Biochemist: The target is dihydrofolate reductase from Lachnospiraceae: MILIAAVDSAWAIGKGGRLLVKIPRDQKLFLEETLGKTVIMGRKTFLDLPGQQPLYGRRNIVLSRSPEFAPKGVTVCHSIGEVLREVRELPRDEVFVCGGESIYRDFLPYADSAEITKIDYLYDGDRFFPNLDRDSEWELTRESEEETYFDLPFSFCRYERKSGGMRIE

The starting minibinder is: MKFTAEERDELYMLALEFAEYLDEEAKKQGYGFSEMEKFLEANKNRPYYKAYQKLWDAVDKYEVKQ

Folding the sequences together gives this model.
């Protein structure tokens, strides 16, 4: 299970229910890496997708407590346990967790790695990814060359859990 | 008008590629990220910006064939 997120210098992921910034290069990488695989997201993240439609060529799993939330082409789960059962037979490197804050927090124990886009800027964010640089169970294993979007520096980082994610059995 | 889910995905990828081009143009003109709206406003009547807006409108508004 792979977490995938973009964070600022304070590990902020959003403000007011929206992404801090949408970097086209990062969005393209996300689409390319997840194609043909499984994506897990919260209801708010799904509603922020283009046209509020499931991502083409992916198995879309949306975690929502709302019994009335039933968009076409989506597997809706109502608990973490339902999501974990839904993906337990899938290759772990083909399952991506895409946010938001509560989704990242709840799935962190089960994740093997995290693909983190680090934006070298400090926003006034109100939603966060757990700070992996301060988590002794996680280590930075890869960091790309710095790129820019306008004047915003960013890099692609991979973090790996030293013991691997918890198993669903 | 309806598109297939694959056609929508292709439009989205194209829109993102176009956004990368606009980023390069903004850099050449000396706009930083905090000035992105100024860049877009200054270019709102240019044909390439109008094309970009239409592309994103299509990505956001199309329906998937059943």
């Amino acid at each position: 299970m792979i977490l995938i997120a973009a964070v600022d210098s304070a590990w902020a992921i959003g403000k007011g229910g929206r992404l801090l910034v949408k970097i086209p290069r990062d969005q393209k990488l996300f689409l390319e890496e997840t194609l043909g695989k499984t994506v897990i997201m919260g209801r708010k993240t799904f509603l922020d997708l283009p046209g509020q439609q499931p991502l083409y060529g992916r198995r879309n799993i949306v975690l929502s407590r709302s019994p009335e939330f039933a968009p076409k082409g989506v597997t809706v789960c109502h608990s973490i346990g339902e999501v974990l059962r839904e993906v337990r037979e899938l290759p772990r490197d083909e399952v991506f967790v895409c946010g938001g804050e509560s989704i990242y927090r709840d799935f962190l124990p089960y994740a093997d790695s995290a693909e983190i886009t680090k934006i070298d800027y400090l926003y006034d964010g109100d939603r966060f990814f757990p700070n992996l640089d301060r988590d002794s169970e996680w280590e930075l294993t890869r960091e790309s060359e710095e790129e820019t979007y306008f004047d915003l520096p960013f890099s692609f980082c991979r973090y790996e859990r030293k013991s691997g994610g918890m198993r669903i059995e | 008008m309806k598109f297939t889910a694959e056609e929508r995905d292709e439009l989205y990828m194209l829109a993102l590629e176009f956004a990368e081009y606009l980023d390069e143009e903004a850099k050449k003109q000396g706009y930083g990220f905090s000035e992105m709206e100024k860049f877009l406003e200054a270019n709102k009547n240019r044909p390439y910006y109008k094309a970009y807006q239409k592309l994103w409108d299509a990505v956001d508004k199309y329906e998937v064939k059943q």

All the structures and changes in binding here are computed, not measured.

The first candidate swaps L16K, A19I and D23N in the binder's first helix. L16 rests against the target's P24, Q27 and K28, and A19 against P24. D23 lies along the target's Y149 and F150, hydrogen-bonding to the F150 backbone. Is predicted binding up, down or flat?

Structural biologist: Down sharply, with no reliable docking. Lysine beside the target's K28 may be repelled, but these swaps can't be judged separately. The starting design remains our reference.

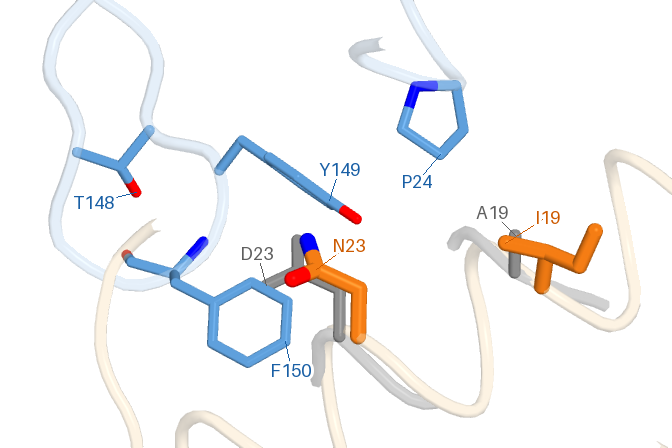
D23N and A19I overlaid on the earlier pose near target P24, Y149 and F150, with old side chains gray, new ones orange and target residues blue. The close-ups each come from a single predicted structure, whose polar contacts are dashed; only those that persist from model to model count as bonds in the text.

Biochemist: The binder's E20 forms a salt bridge with the target's K28. Does E20K improve predicted binding?

Structural biologist: No, it makes it far worse, and the complex becomes uncertain. Reversing the charge probably turns attraction to K28 into repulsion.

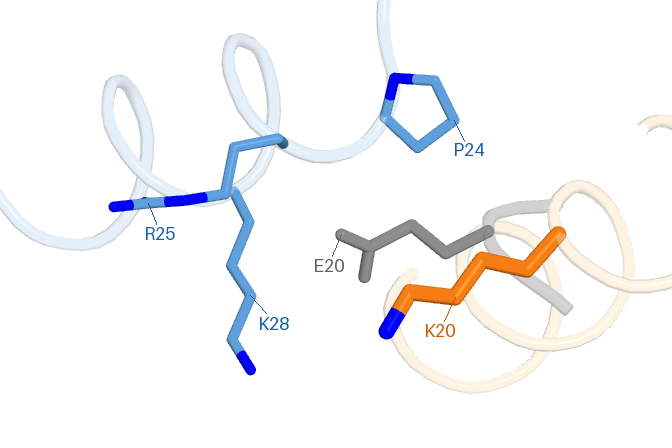
E20K near target P24, R25 and K28.

Biochemist: Y31, in a binder loop, only grazes the target's F150. Would Y31H count as affinity-maturing?

Structural biologist: No, it erodes predicted affinity and leaves no dependable pose. So faint a contact doesn't explain that.

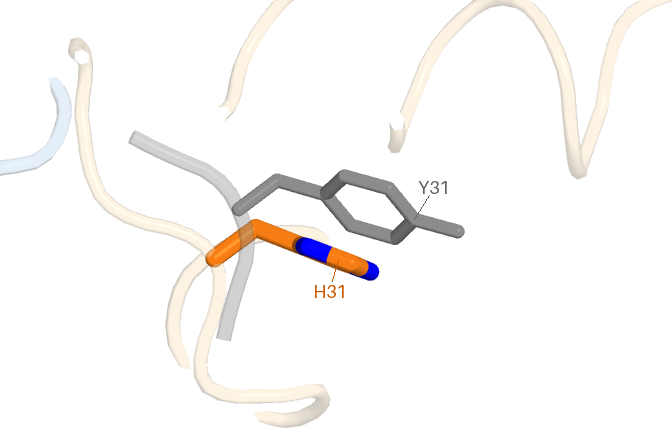
Y31H, with no target residue close enough to draw.

Biochemist: Back to D23, which hydrogen-bonds to the target's F150 backbone. Would you expect D23L alone to help the binder engage?

Structural biologist: No, it should hinder engagement badly, and no convincing complex emerges. Despite the aromatic neighbors, a bulky, greasy residue may be a poor partner for the polar backbone there.

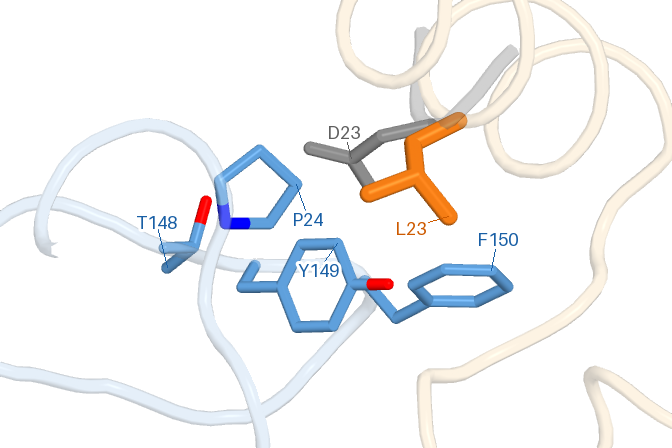
D23L overlaid on the earlier pose near target Y149 and F150.

Biochemist: The binder's loop residue G32 brushes the target's F150 and D151. Is G32S an upgrade over the reference?

Structural biologist: Yes, it's a predicted upgrade and becomes the reference. Serine touches the same residues just as lightly, so contacts don't explain it. Perhaps it steadies the loop.

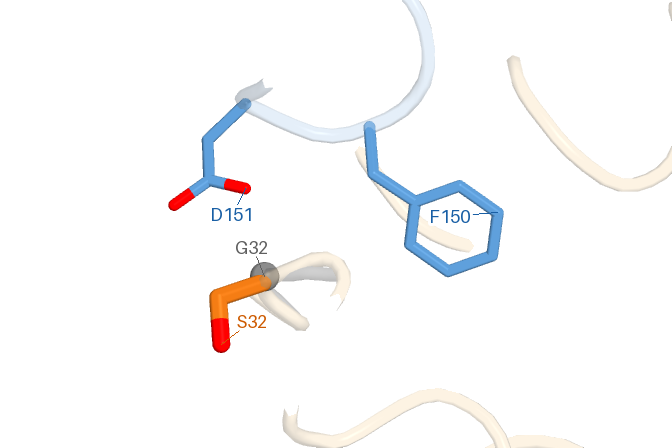
G32S beside target F150 and D151.

Biochemist: Next are D9W and E20T. D9 meets the target's Y56 and pairs with R58, while E20 meets its R25 and pairs with K28. Up, down or flat?

Structural biologist: Down, by prediction. Tryptophan spreads over the target's L31, L35, Y56 and R58, but threonine only skims P24. Both salt bridges go, which the added packing apparently can't repay.

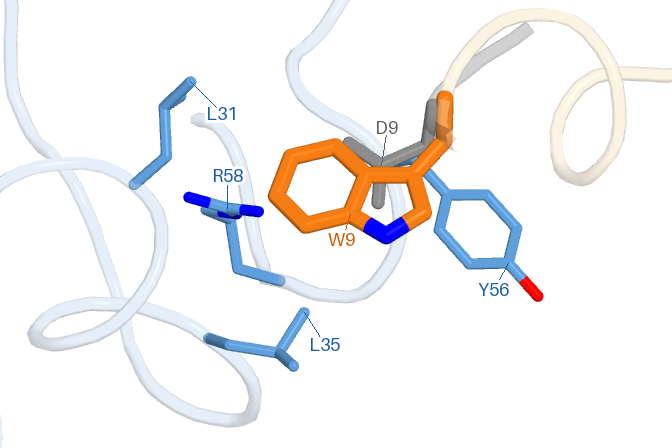
D9W among target L31, L35, Y56 and R58.

Biochemist: M36, in the binder's second helix, leans on the target's Y149 and F150. Does M36V improve binding?

Structural biologist: No, predicted binding is worse. Valine reaches only F150, and the binder's K27 loses its hydrogen bond to the target's T148 backbone. Methionine's length seems useful here.

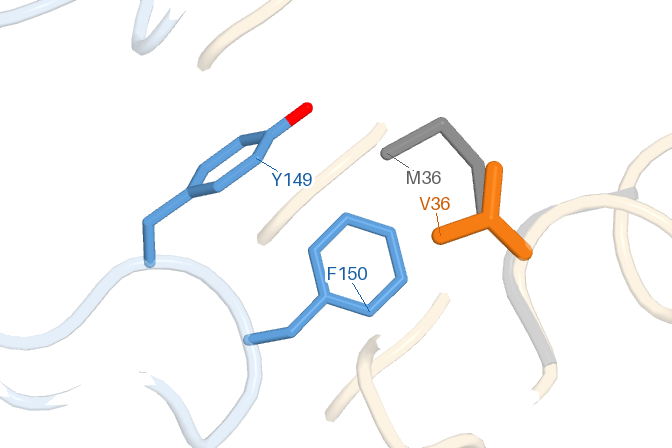
M36V near target Y149 and F150.

Biochemist: Take L16W, E17L and S32R together. L16 contacts the target's Q27 and K28, E17 contacts K28, and S32 grazes F150 and D151. Do they mature affinity?

Structural biologist: No, modelled affinity erodes. Arginine gains a salt bridge to the target's D151, tryptophan meets K22, P24 and Q27, and leucine stays against K28. But the binder's R8 and Y12 lose contacts, so the added bulk may unsettle the helix.

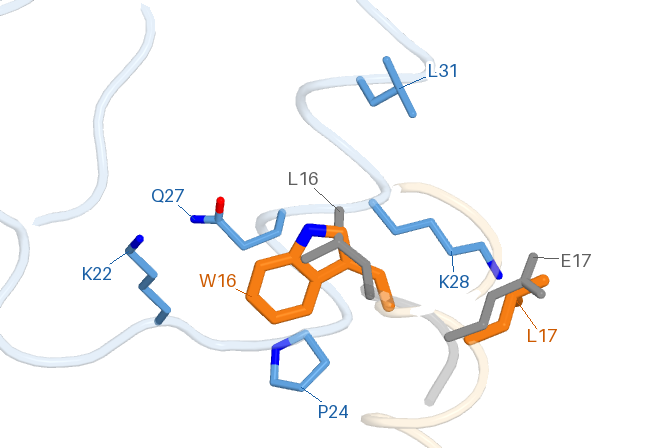
L16W and E17L near target K22, P24, Q27 and K28.

Biochemist: Now R8K, S32A and D60P. R8 lies against the target's Q53, S32 skims F150 and D151, and D60 skims P50 and G51. Should these help engagement?

Structural biologist: No, they should hinder it severely, and the binder finds no trustworthy placement. Proline could disrupt its third helix, though the other swaps may contribute.

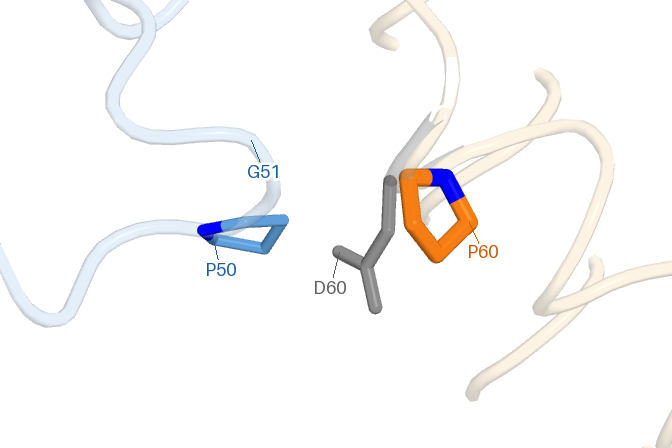
D60P overlaid on the earlier pose near target P50 and G51.

Biochemist: M13 nestles against the target's K28 and L31, and S32 remains at the fringe of F150 and D151. Is M13E with S32G an upgrade?

Structural biologist: No, it's a large predicted downgrade, without a credible pose. Glutamate puts charge beside the target's hydrophobic L31 and acidic E32, which is probably costly, and glycine undoes the earlier gain.

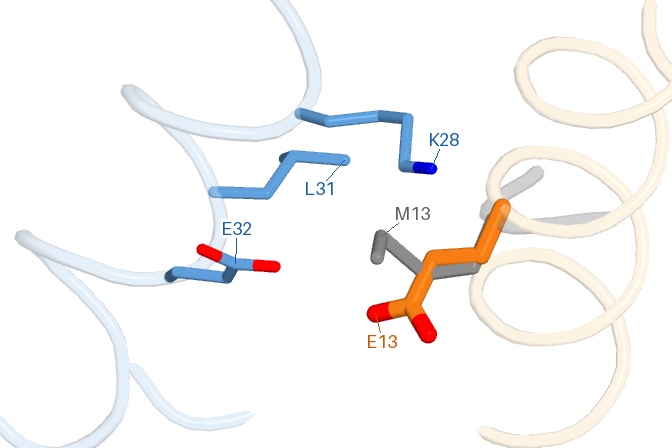
M13E near target K28, L31 and E32.

Biochemist: Consider D23Y, S32A and F33W. D23 bonds to the target's F150 backbone, and S32 brushes that loop. F33 sits among the target's V21, Y149, F150 and L152, its backbone hydrogen-bonded to D151. Which way does binding go?

Structural biologist: Far down in the prediction, with the docking unresolved. Two enlarged side chains may crowd the same target loop, but neither is isolated.

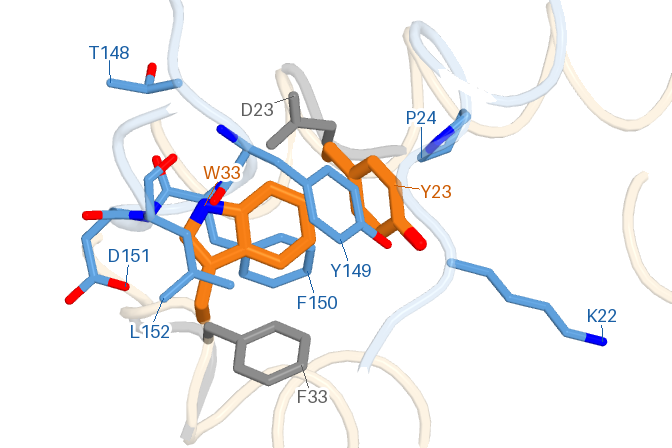
F33W and D23Y overlaid on the earlier pose around target Y149, F150, D151 and L152.

Biochemist: What about A19G, D23S and F33Y? A19 touches the target's P24, D23 has that backbone bond, and F33 occupies the same hydrophobic patch. Does binding improve?

Structural biologist: Yes, it's predicted to, and all three enter the reference. Tyrosine adds contacts with the target's Y121 and Y123, hydrogen-bonding to Y123. Glycine eases off P24, and serine fits against Y149 and F150 without aspartate's bond, so that bond is dispensable here. The tyrosine hydroxyl is an attractive explanation, but the credit is shared.

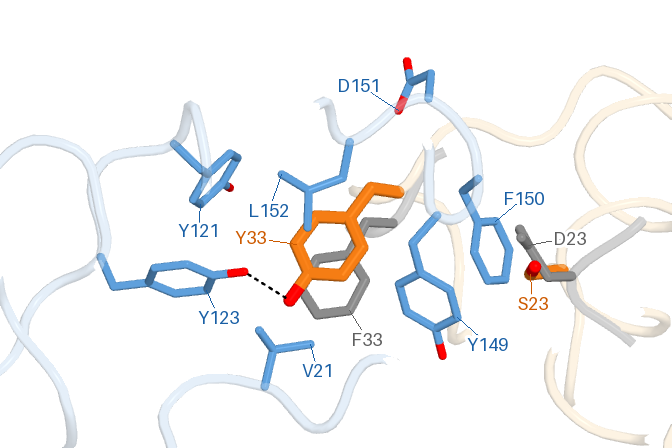
F33Y and D23S near target Y121, Y123, Y149 and F150.

Biochemist: Next, D9H and L40Y. D9 contacts the target's Y56 and pairs with R58, while L40 has no lasting target contact. Is this affinity-maturing?

Structural biologist: Yes, computed affinity matures, and both join the reference. Histidine keeps Y56 but gives up the salt bridge, and tyrosine just reaches the target's Y149 and F150. The contacts offer little explanation, though that salt bridge is evidently optional.

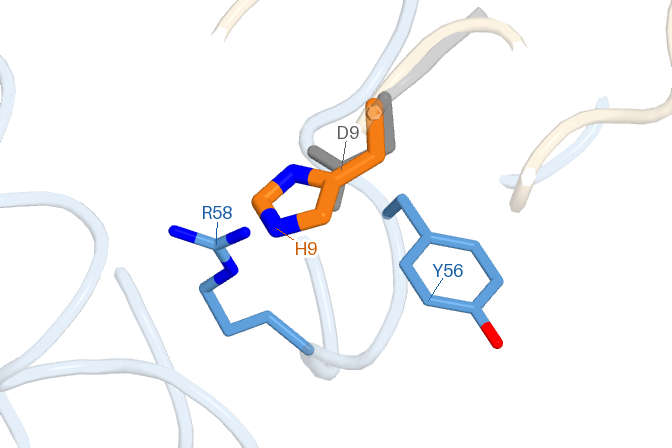
D9H beside target Y56 and R58.

Biochemist: The binder's Y12 rests on the target's L31 and P50, and Y62 makes no consistent contact. Would you expect Y12E with Y62W to help?

Structural biologist: No, they should hinder engagement. Tryptophan picks up the target's Q53, but glutamate keeps only L31. A ring probably covers that nonpolar surface better than a charge does.

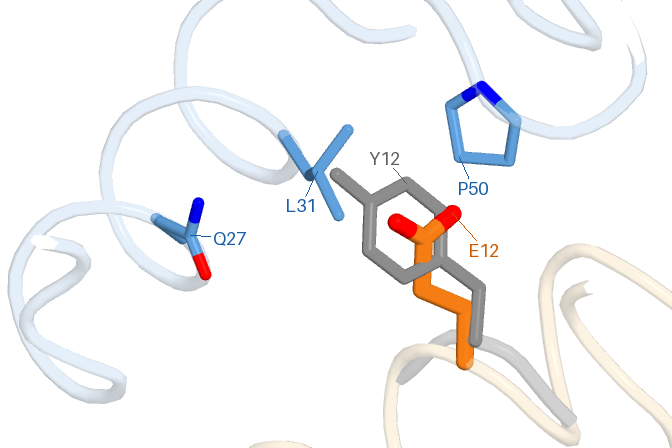
Y12E near target Q27, L31 and P50.

Biochemist: In the reference, E17 forms a salt bridge with the target's K28. Is E17D an upgrade?

Structural biologist: No, it's predicted to be a sideways move, so E17 stays. Aspartate keeps the bridge, while the binder's E20 loses its own. One acidic partner for K28 may suffice when the other remains nearby.

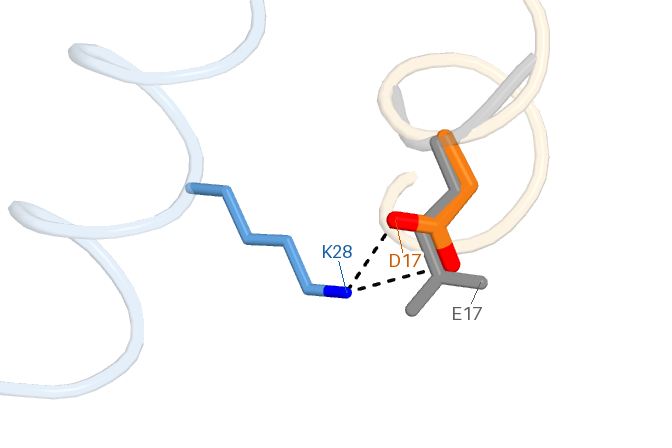
E17D beside target K28.

Biochemist: Now L16I and Y33L. L16 contacts the target's P24, Q27 and K28. Y33 lies among its V21, Y121, Y123, Y149 and L152, hydrogen-bonding to Y123 and D151. Up, down or flat?

Structural biologist: Predicted binding is down steeply. Isoleucine loses Q27, and leucine meets only the target's Y149 and F150, with both hydrogen bonds gone. Vacating the aromatic site looks the likelier cause.

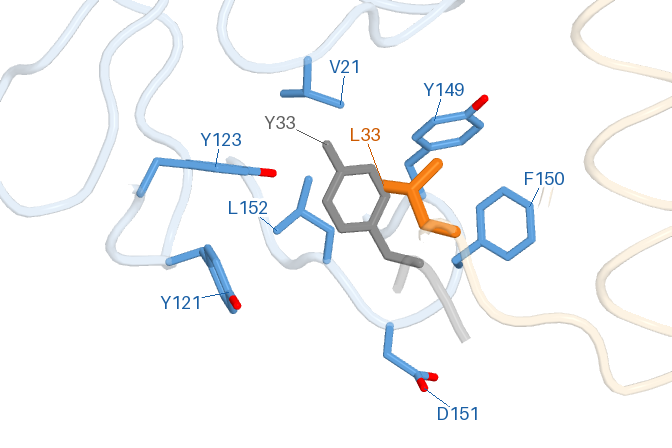
Y33L near target V21, Y121, Y123, Y149, F150 and L152.

Biochemist: A26 touches the target's F150, and K61 has no regular partner on the target. Do A26G and K61N improve binding?

Structural biologist: No, they're roughly neutral in the model and aren't kept. Glycine loosens the F150 contact and asparagine stays clear, suggesting that neither position carries much.

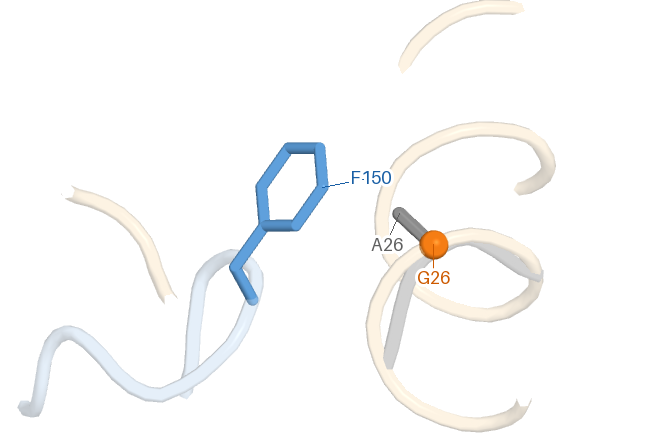
A26G beside target F150.

Biochemist: Then come E6I, M13W and E20W. E6 meets the target's Y56, and M13 its K28, L31 and E32. E20 meets its P24 and R25 and pairs with K28. Would these mature affinity?

Structural biologist: No, predicted affinity erodes heavily. Positions 6 and 13 keep their partners, and W20 extends to the target's T148, Y149 and F154. Yet its salt bridge is gone, and the binder's Y33 loses its bond to Y123. The bulk may displace better interactions.

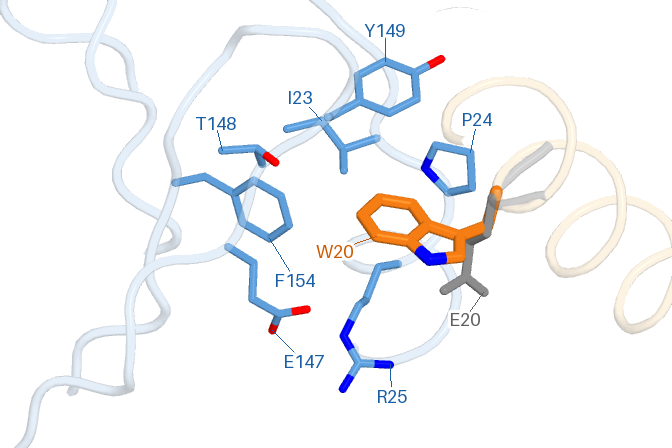
E20W near target P24, R25, T148, Y149 and F154.

Biochemist: Take R8L, Y33W and Y40F. R8 touches the target's Q53 and hydrogen-bonds to the P50 backbone, Y33 bonds to its Y123, and Y40 grazes its Y149 and F150. Should engagement benefit?

Structural biologist: No, it should suffer greatly. Phenylalanine settles against F150, but leucine leaves the target, and tryptophan loses Y121 and Y123. Losing hydrogen bonds at both ends of the interface is a plausible cause.

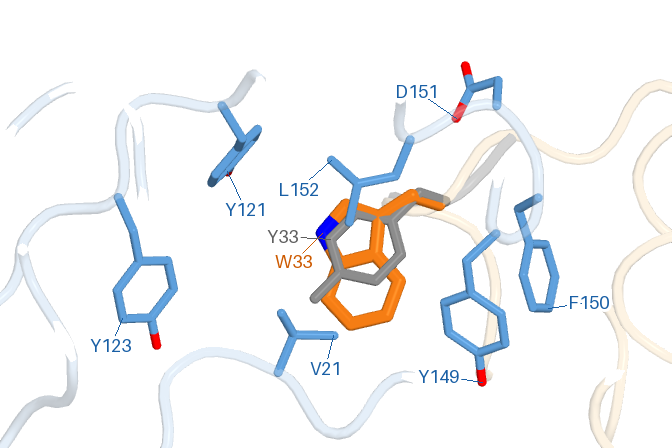
Y33W near target V21, Y121, Y123, Y149 and L152.

Biochemist: Which design comes out best overall?

Structural biologist: The one carrying D9H, A19G, D23S, G32S, F33Y and L40Y. It has a confidently modelled interface and is predicted to bind far better than the start.

Its sequence is: MKFTAEERHELYMLALEFGEYLSEEAKKQGYSYSEMEKFYEANKNRPYYKAYQKLWDAVDKYEVKQ

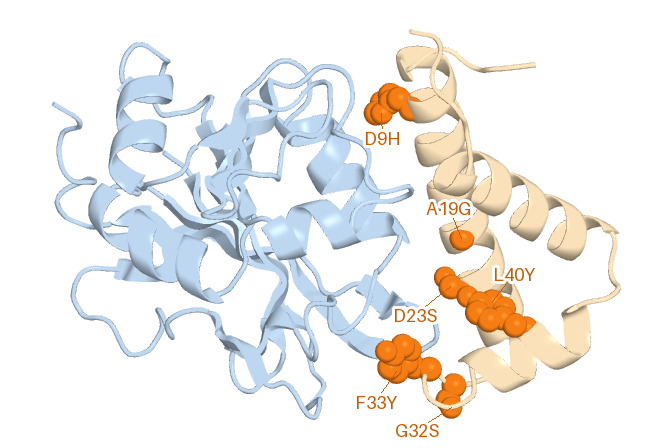
The final complex, with the target pale blue, the binder pale orange and side chains that differ from the start as orange spheres.

Biochemist: What does this target want from a binder?

Structural biologist: The predictions favor a first helix with hydrophobic Y12, M13 and L16 against the target's P24, L31, P50 and the stem of K28. Acids at binder positions 17 and 20 complement K28's charge, and R8 reaches the target's P50 backbone.

At the other end, they favor tyrosine at binder position 33, bonding to the target's Y123, with serine beside it at 32 and an aromatic kept at 31. The target's Y149 and F150 suit a small polar residue at binder position 23 and a long methionine at 36.

They disfavor positive charge at binder position 20, bulk at 23 and valine at 36. Evidence from combined swaps also argues against charges at 12, 13 or 16, proline in the third helix, and tryptophans added for extra contact, since every candidate with a new tryptophan is predicted to bind worse.